# Substitutions in a minibinder against chorismate mutase

Our target is chorismate mutase from Planctomycetaceae.

Here is its sequence: MSVRGIRGATTVTQDVSAEVLAATRELLEQLLKANQIENYEDIVSVFFTTTPDLVSAFPAEAARDLGMKSVPLICASEIAVKGAMPRCIRVMIHVNSDQKQSEVVHVYLNEAQKLRPDVASAQ

And here is the starting minibinder: QTEYEKIIARFGYNASPEESASISFVIVKRKQSGELTSEQDERDYRRFLRYAYEYERGRPAPFDFNSQ

Predicted starting complex, target first:
Amino acid sequence: MSVRGIRGATTVTQDVSAEVLAATRELLEQLLKANQIENYEDIVSVFFTTTPDLVSAFPAEAARDLGMKSVPLICASEIAVKGAMPRCIRVMIHVNSDQKQSEVVHVYLNEAQKLRPDVASAQ
Amino acid sequence: QTEYEKIIARFGYNASPEESASISFVIVKRKQSGELTSEQDERDYRRFLRYAYEYERGRPAPFDFNSQ
């Protein structure tokens, strides 16, 4: 097994804690399913960012609610680049996997689908 | 009953006992899963978001109700 990086992103319509947490949960569930991650012990870490307009909740709470209780989780603010996509939640997962880095599946939901045209250029 | 409580009750009345502690979360999940699709549902969901924001912060929502 080697460590692989998996990325995801989604957006919400308003800075409301219920919407932030539900969107984060949906994103995590799709990432876990798409990469066949059934054992959370394989997850090394999960790093979240939110754009500065999202301050109502820590996205990591959604990960804990999914059962990631032993996984190191951290949340940070995304850099406030002028013109960047607003109300965006991004996630980076590092996982022990037998998949090659080219085989992991990145997931982009809602307005964040606009970030997917080239994985190498995605934020 | 406040307008907030009436909207929550409309959207969350089929919530399971396990879901009832987090009814706002249930409302959002139903919207995201495509269960709330009519124009009336969309208006009521936007009102729910505004009321939830104001409830959480105790101040007016920063988004314009008419700019939906």
């Amino acid at each position: 097994m080697s460590v692989r990086g998996i990325r995801g992103a989604t957006t919400v319509t308003q800075d409301v804690s219920a919407e932030v947490l539900a969107a984060t949960r949906e994103l995590l569930e799709q990432l876990l399913k798409a990469n066949q991650i059934e054992n959370y012990e394989d997850i090394v870490s999960v790093f979240f960012t939110t754009t500065p307009d999202l301050v109502s909740a820590f996205p990591a709470e959604a990960a804990r609610d999914l059962g990631m209780k032993s996984v190191p989780l951290i949340c940070a603010s995304e850099i406030a680049v002028k013109g960047a996509m607003p109300r965006c939640i991004r996630v980076m997962i590092h996982v022990n996997s037998d998949q090659k880095q080219s085989e992991v599946v990145h997931v982009y939901l809602n307005e964040a689908q606009k970030l997917r045209p080239d994985v190498a250029s995605a934020q | 009953q406040t307008e907030y409580e009436k909207i929550i009750a409309r959207f969350g009345y089929n919530a399971s006992p396990e879901e009832s502690a987090s009814i706002s979360f249930v409302i959002v999940k139903r919207k995201q899963s495509g269960e709330l699709t009519s124009e009336q549902d969309e208006r009521d969901y936007r009102r729910f978001l505004r009321y939830a924001y104001e409830y959480e912060r105790g101040r007016p929502a920063p988004f314009d109700f008419n700019s939906q």

All the structures and binding outcomes that follow are computed predictions, not measurements.

## Round 1: S24E, F25L and R57V

In terms of binding the target, S24E, F25L and R57V presumably make the binder inferior to the running best, our starting design.

Before the change, on binder helix 2, Ser24 grazes the target's Ala18, and Phe25 rests against the target's Leu21, Ala22 and Arg25. On binder helix 3, Arg57 forms a salt bridge with the target's Asp15 and hydrogen-bonds to its backbone. Valine's side chain can do neither, leucine offers less surface than phenylalanine, and glutamate adds charge. Any of these could contribute.

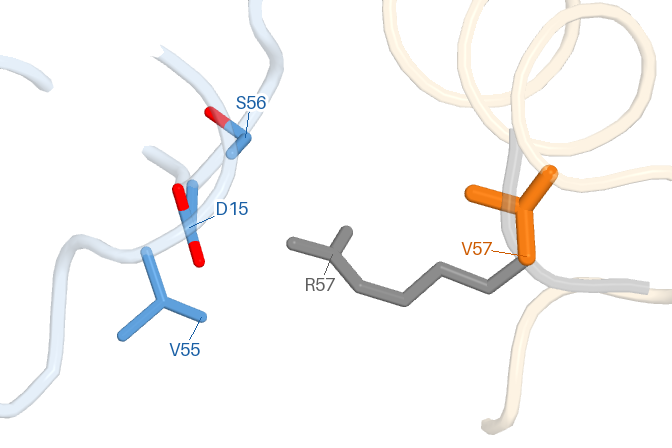
R57V, laid onto the earlier pose near target Asp15, Val55 and Ser56, with the old side chain gray, the new one orange and target residues blue. The close-ups each come from a single predicted structure, whose polar contacts are dashed; only those that persist from model to model count as bonds in the text.

## Round 2: V28R and R57N

Once V28R and R57N are made, the binder is expected to grip the target more loosely than the running best does.

The binder's Val28, on helix 2, nestles against the target's Ala18, Glu19 and Ala22, where arginine may be too long. Meanwhile, neutral asparagine at binder position 57 cannot keep the salt bridge to target Asp15. The variant has no reliable modelled placement, so both explanations are inferences.

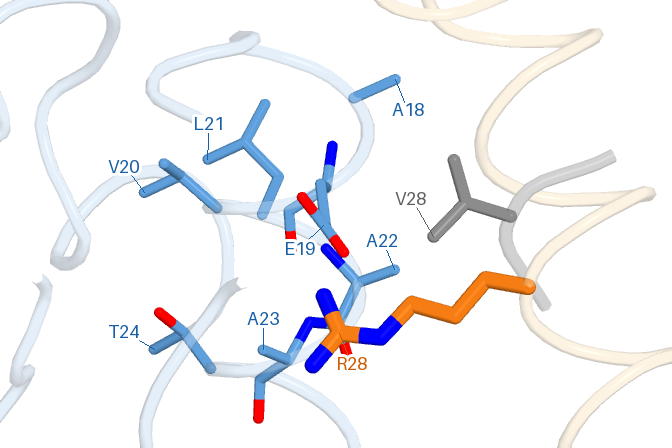
V28R, overlaid on the earlier pose beside target Ala18, Glu19 and Ala22.

## Round 3: V28F, L49N and F63Y

Owing to V28F, L49N and F63Y, the predicted complex weakens relative to the running best.

The binder's Leu49, on helix 3, lies against target Gln14, Val16 and Glu19, and its loop residue Phe63 also meets that Gln14. Asparagine makes a nonpolar contact polar, tyrosine adds a hydroxyl, and a ring at binder position 28 could crowd the target helix. We cannot separate these effects, and the new contacts are uncertain.

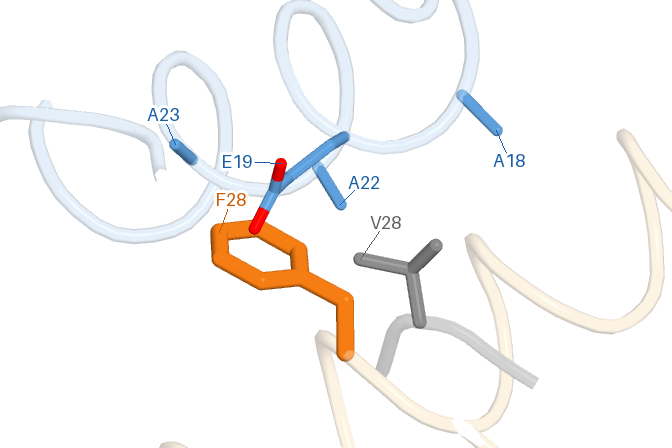
V28F, superimposed on the earlier pose with target Ala18, Glu19, Ala22 and Ala23.

## Round 4: F25W and E56K

The variant with F25W and E56K is likely to bind the target less avidly than the running best.

Consider the binder's Glu56, on helix 3. It sits against the target's Ser17, hydrogen-bonding to both side chain and backbone. A carboxylate accepts hydrogen bonds, whereas lysine's charged tip only donates them, so that arrangement probably fails. Tryptophan may also be too bulky to replace binder Phe25, though no dependable pose emerges to tell us.

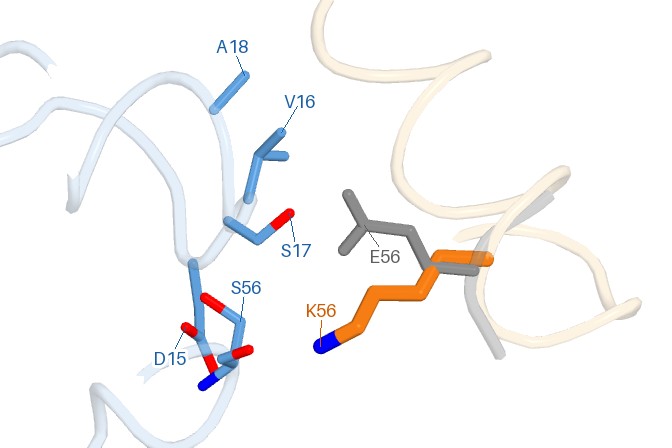
E56K, placed on the earlier pose near target Asp15, Val16 and Ser17.

## Round 5: V28T, T37N and R57N

Within the binder, the combination of V28T, T37N and R57N decreases predicted affinity compared with the running best.

Threonine keeps the branched shape of binder Val28 but brings a hydroxyl toward the target's alanines. R57N again removes the charge that pairs with target Asp15. The binder's Thr37, in a loop, has no lasting target contact, making it a less obvious suspect, but nothing here isolates a cause.

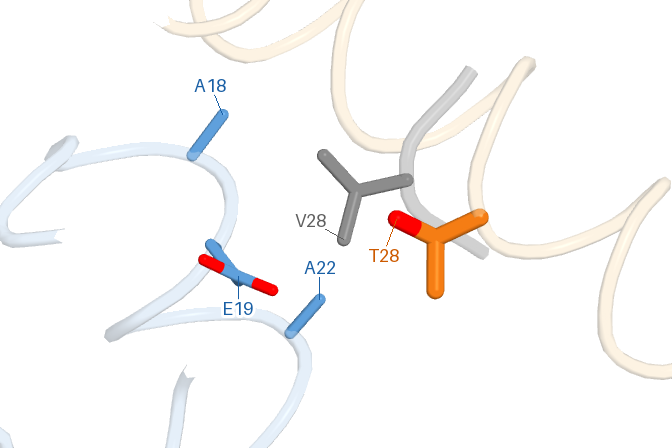
V28T, laid onto the earlier pose against target Ala18, Glu19 and Ala22.

## Round 6: V28K

For target binding, V28K is predicted to make the binder inferior to the running best.

Now we have a substitution on its own. You might expect lysine to pair with the target's Glu19, yet the variant cannot be placed with confidence. Valine's other partners, target Ala18 and Ala22, offer only methyl side chains, so this spot seems to suit a compact, nonpolar residue.

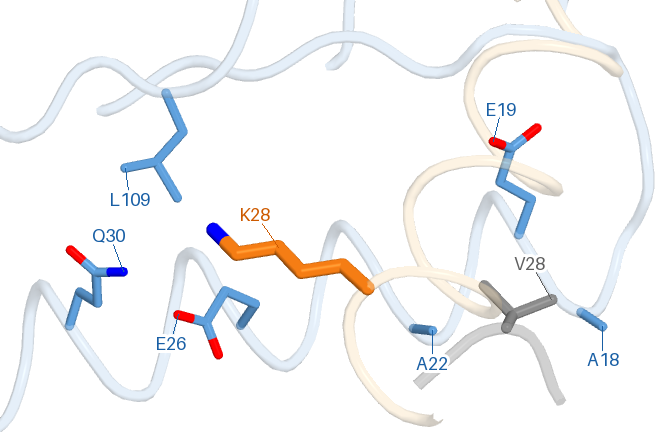
V28K, overlaid on the earlier pose among target Ala18, Glu19, Ala22 and Glu26.

## Round 7: S24I, Y45R and E56Y

With S24I, Y45R and E56Y in place, we expect a looser grip on the target than the running best has.

The binder's Ser24 only brushes target Ala18, and its Tyr45, on helix 3, only brushes target Glu19. Isoleucine adds bulk and arginine adds charge at these margins. Tyrosine at binder position 56 probably cannot reproduce the carboxylate's bonds to target Ser17, but without a trustworthy pose, the blame stays undivided.

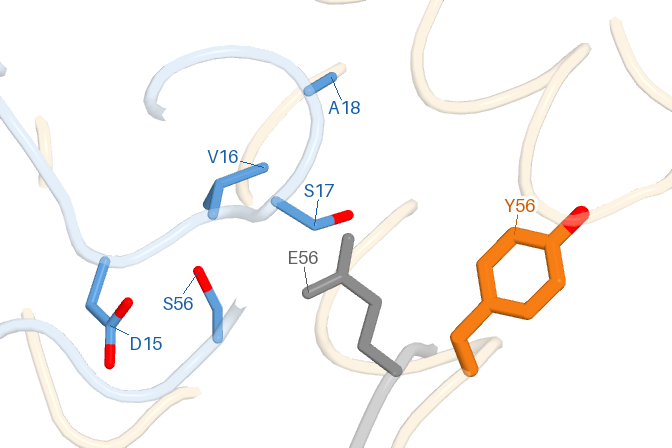
E56Y, superimposed on the earlier pose beside target Val16, Ser17 and Ala18.

## Round 8: V28N and K29R

Owing to V28N and K29R, the modelled complex is weaker than that of the running best, still our starting design.

The binder's Lys29, on helix 2, leans on target Ala22, close to the like-charged target Arg25. Arginine preserves that positive charge, while asparagine puts a polar amide where binder Val28 made nonpolar contact. That could be costly, although the variant's contacts are unresolved and this round alone cannot separate the substitutions.

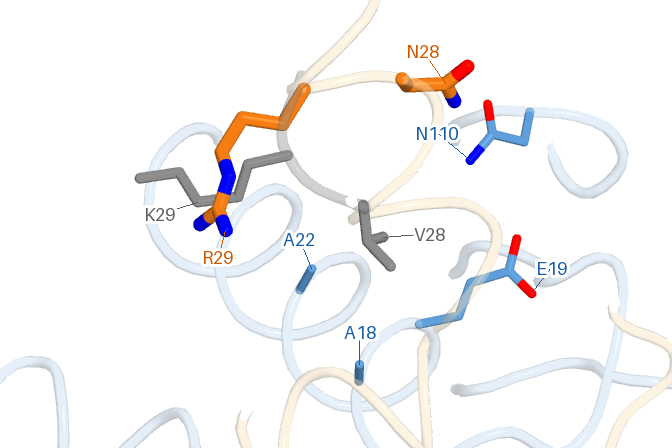
K29R and V28N, placed on the earlier pose with target Ala18, Glu19, Ala22 and Asn110.

## Round 9: K29R

The K29R variant is predicted to bind the target more avidly than the running best, and we carry it forward.

The binder's Arg29 keeps the contact with target Ala22, now also lies against target Arg25, and forms a salt bridge with target Glu29. The like charge is still nearby, but arginine's reach and broad, flat tip plausibly outweigh it. Elsewhere, the binder's loop residue Phe65 takes over from Phe63 against target Gln14. Looking back, V28N is the likely liability in round 8.

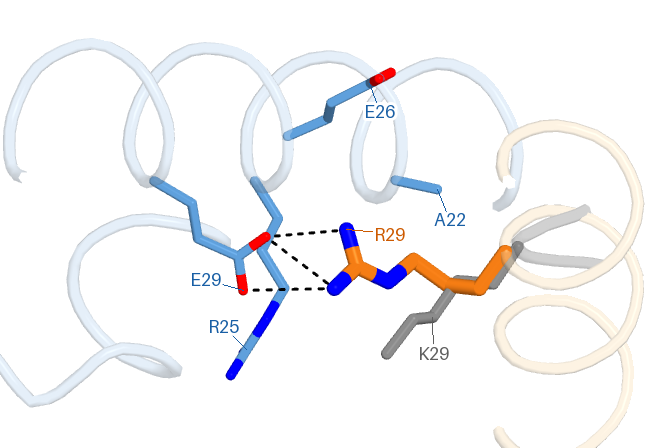
K29R with target Ala22, Arg25, Glu26 and Glu29.

## Round 10: Y53R and E56V

Together, Y53R and E56V sharply decrease the binder's computed affinity relative to the new running best.

The binder's Tyr53, on helix 3, covers the target's Val16, a nonpolar partner that probably suits a ring better than a charged arginine. One turn along, valine cannot supply the side-chain hydrogen bonds that binder Glu56 makes to target Ser17. No convincing bound arrangement emerges, and either loss could matter.

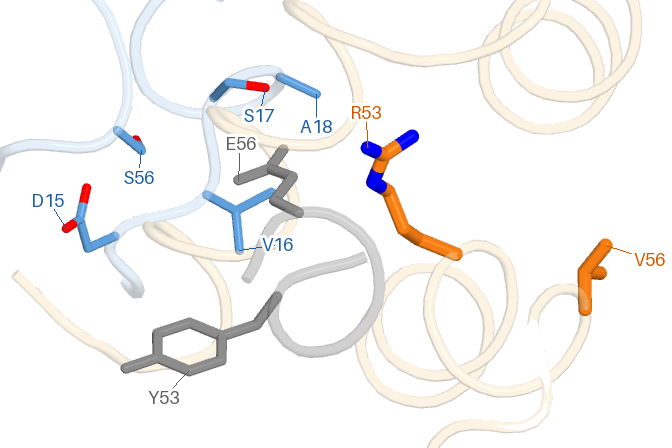
E56V and Y53R, laid onto the earlier pose near target Asp15, Val16 and Ser17.

## Round 11: E56D and F65Y

In terms of predicted binding, E56D and F65Y leave the binder inferior to the running best.

Both are chemically conservative. Aspartate keeps the charge but is one carbon shorter, so it may struggle to reach target Ser17. Tyrosine adds a hydroxyl to the binder ring resting on target Gln14. Where the new side chains settle is unclear, as is their share in the result.

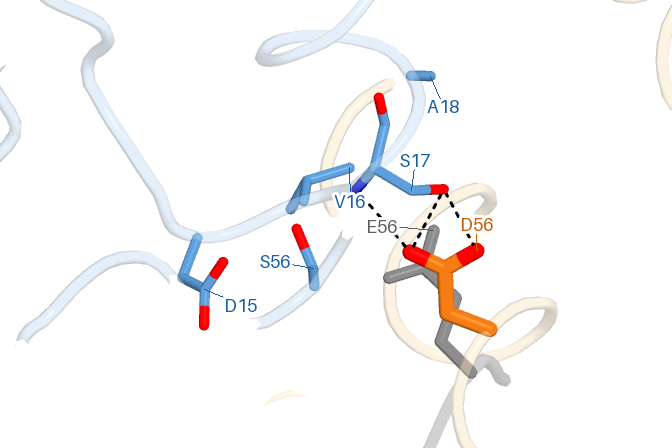
E56D with target Asp15, Val16, Ser17 and Ala18.

## Round 12: V28I and E56K

Once V28I and E56K are made, the binder is expected to hold the target far more loosely than the running best does.

Isoleucine adds just one carbon opposite target Ala18 and Ala22. Lysine removes the hydrogen-bond acceptor facing target Ser17 and reverses the charge. That looks more disruptive, but we have no firm pose, and neither substitution appears alone.

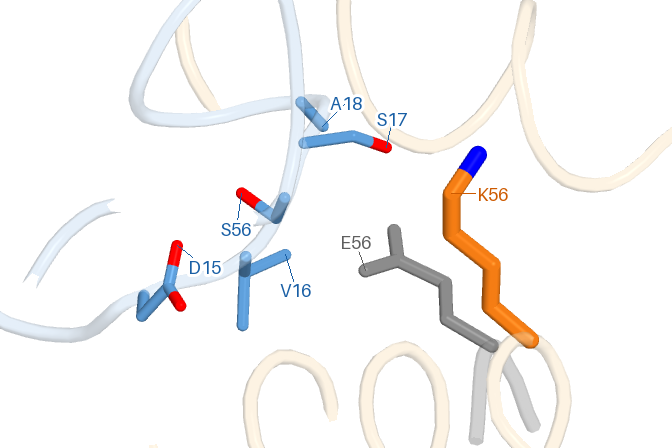
E56K, overlaid on the earlier pose beside target Val16, Ser17 and Ala18.

## Round 13: V26A, R43A and F63D

Owing to V26A, R43A and F63D, the predicted complex strengthens greatly over the running best, and all three join K29R.

In the binder, position 26 is on helix 2, position 43 on helix 3 and position 63 in a loop. None holds a steady target contact just before or after the change, so contacts do not explain the gain. An effect on the binder's own shape or charge is possible, and the credit belongs to the set.

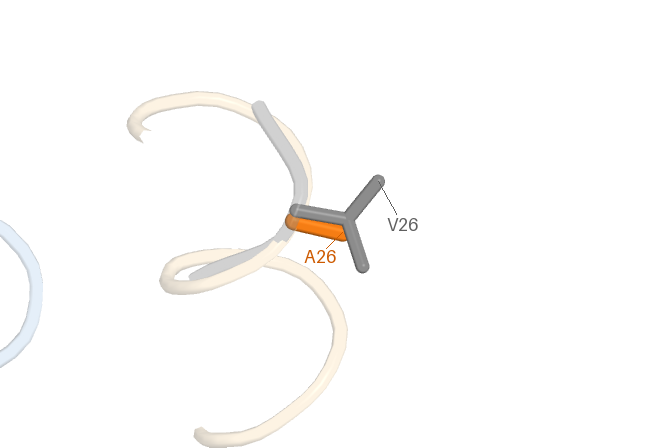
V26A, with no target residue close enough to be drawn.

## Round 14: Q32Y

The Q32Y variant is expected to bind far less avidly than the running best.

At this point the binder's Gln32, on helix 2, hydrogen-bonds to the backbone of target Ala22 and fits against target Ala22 and Glu26. Tyrosine instead hydrogen-bonds to target Glu19 and lies against that residue and target Asn110. The binder's Arg29 also loses its packing with target Arg25. Apparently, the new contacts cannot compensate for the slimmer amide's fit along the target helix.

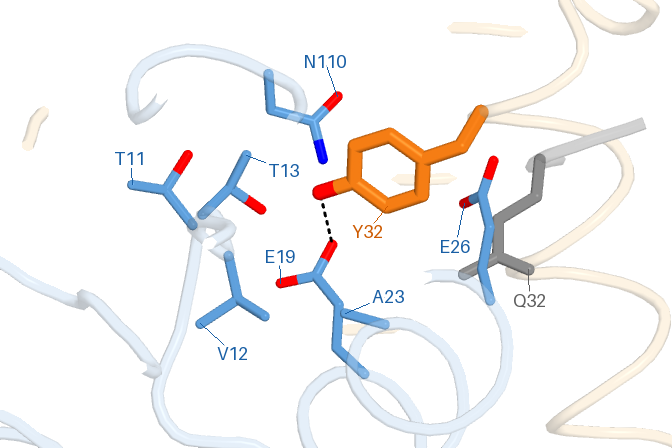
Q32Y with target Glu19, Ala23, Glu26 and Asn110.

## Round 15: E56A

Within the binder, E56A greatly decreases predicted affinity compared with the running best.

Here the binder's Glu56 changes alone. In the running best, it touches target Val16 and Ser17 and hydrogen-bonds to that serine's side chain and backbone. Alanine removes the reach and the carboxylate, and the variant finds no reliable placement. Since such a small residue is unlikely to clash, we infer that glutamate's own interactions matter.

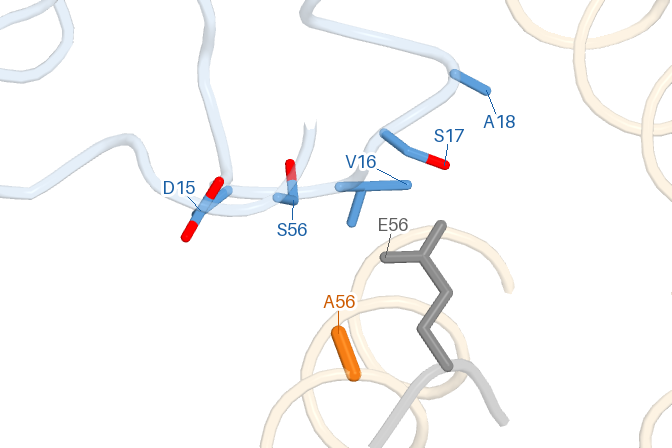
E56A, superimposed on the earlier pose near target Val16 and Ser17.

## Round 16: Y51A and Q68E

In terms of binding the target, Y51A and Q68E are predicted to make the binder superior to the running best, and both are kept.

Binder position 51, on helix 3, has no persistent target contact as tyrosine or alanine. The binder's terminal Gln68 skims target Arg87, but glutamate makes no steady contact there, so we cannot claim a salt bridge. The contacts leave this joint gain unexplained.

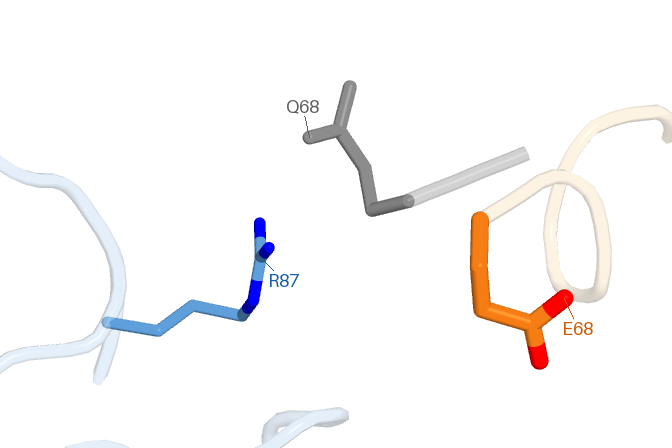
Q68E with target Arg87.

## The design with V26A, K29R, R43A, Y51A, F63D and Q68E

The best design in this series has a confidently modelled interface and is predicted to bind far better than the start.

Here is its sequence: QTEYEKIIARFGYNASPEESASISFAIVRRKQSGELTSEQDEADYRRFLRAAYEYERGRPAPDDFNSE

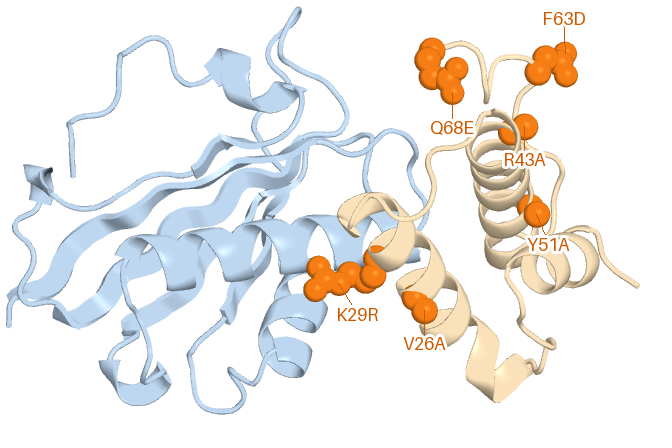
The whole final complex, with the target pale blue, the binder pale orange and side chains that differ from the start as orange spheres.

So what does this target want? On binder helix 2, the predictions favor Phe25 against target Leu21, Ala22 and Arg25, and compact, nonpolar Val28 against target Ala18, Glu19 and Ala22. They favor arginine at binder position 29, reaching target Glu29, and glutamine at binder position 32, bonding to the backbone of target Ala22.

On binder helix 3, they favor Glu56 as the hydrogen-bond partner of target Ser17, and positively charged Arg57 opposite target Asp15. The binder's Leu49 and Tyr53 supply nonpolar surface across target Gln14, Val16 and Glu19, and its Tyr45 now hydrogen-bonds to that Glu19. In the binder's loop, Phe65 meets target Gln14 through packing and a backbone hydrogen bond.

The evidence is clearest at binder positions 28, 29, 32 and 56, each changed alone. There, the predictions argue against lysine or asparagine at 28, reverting to lysine at 29, a bulky tyrosine at 32, and removing the carboxylate at 56. They also favor exploring positions outside the interface, where grouped substitutions can help without any evident new contact.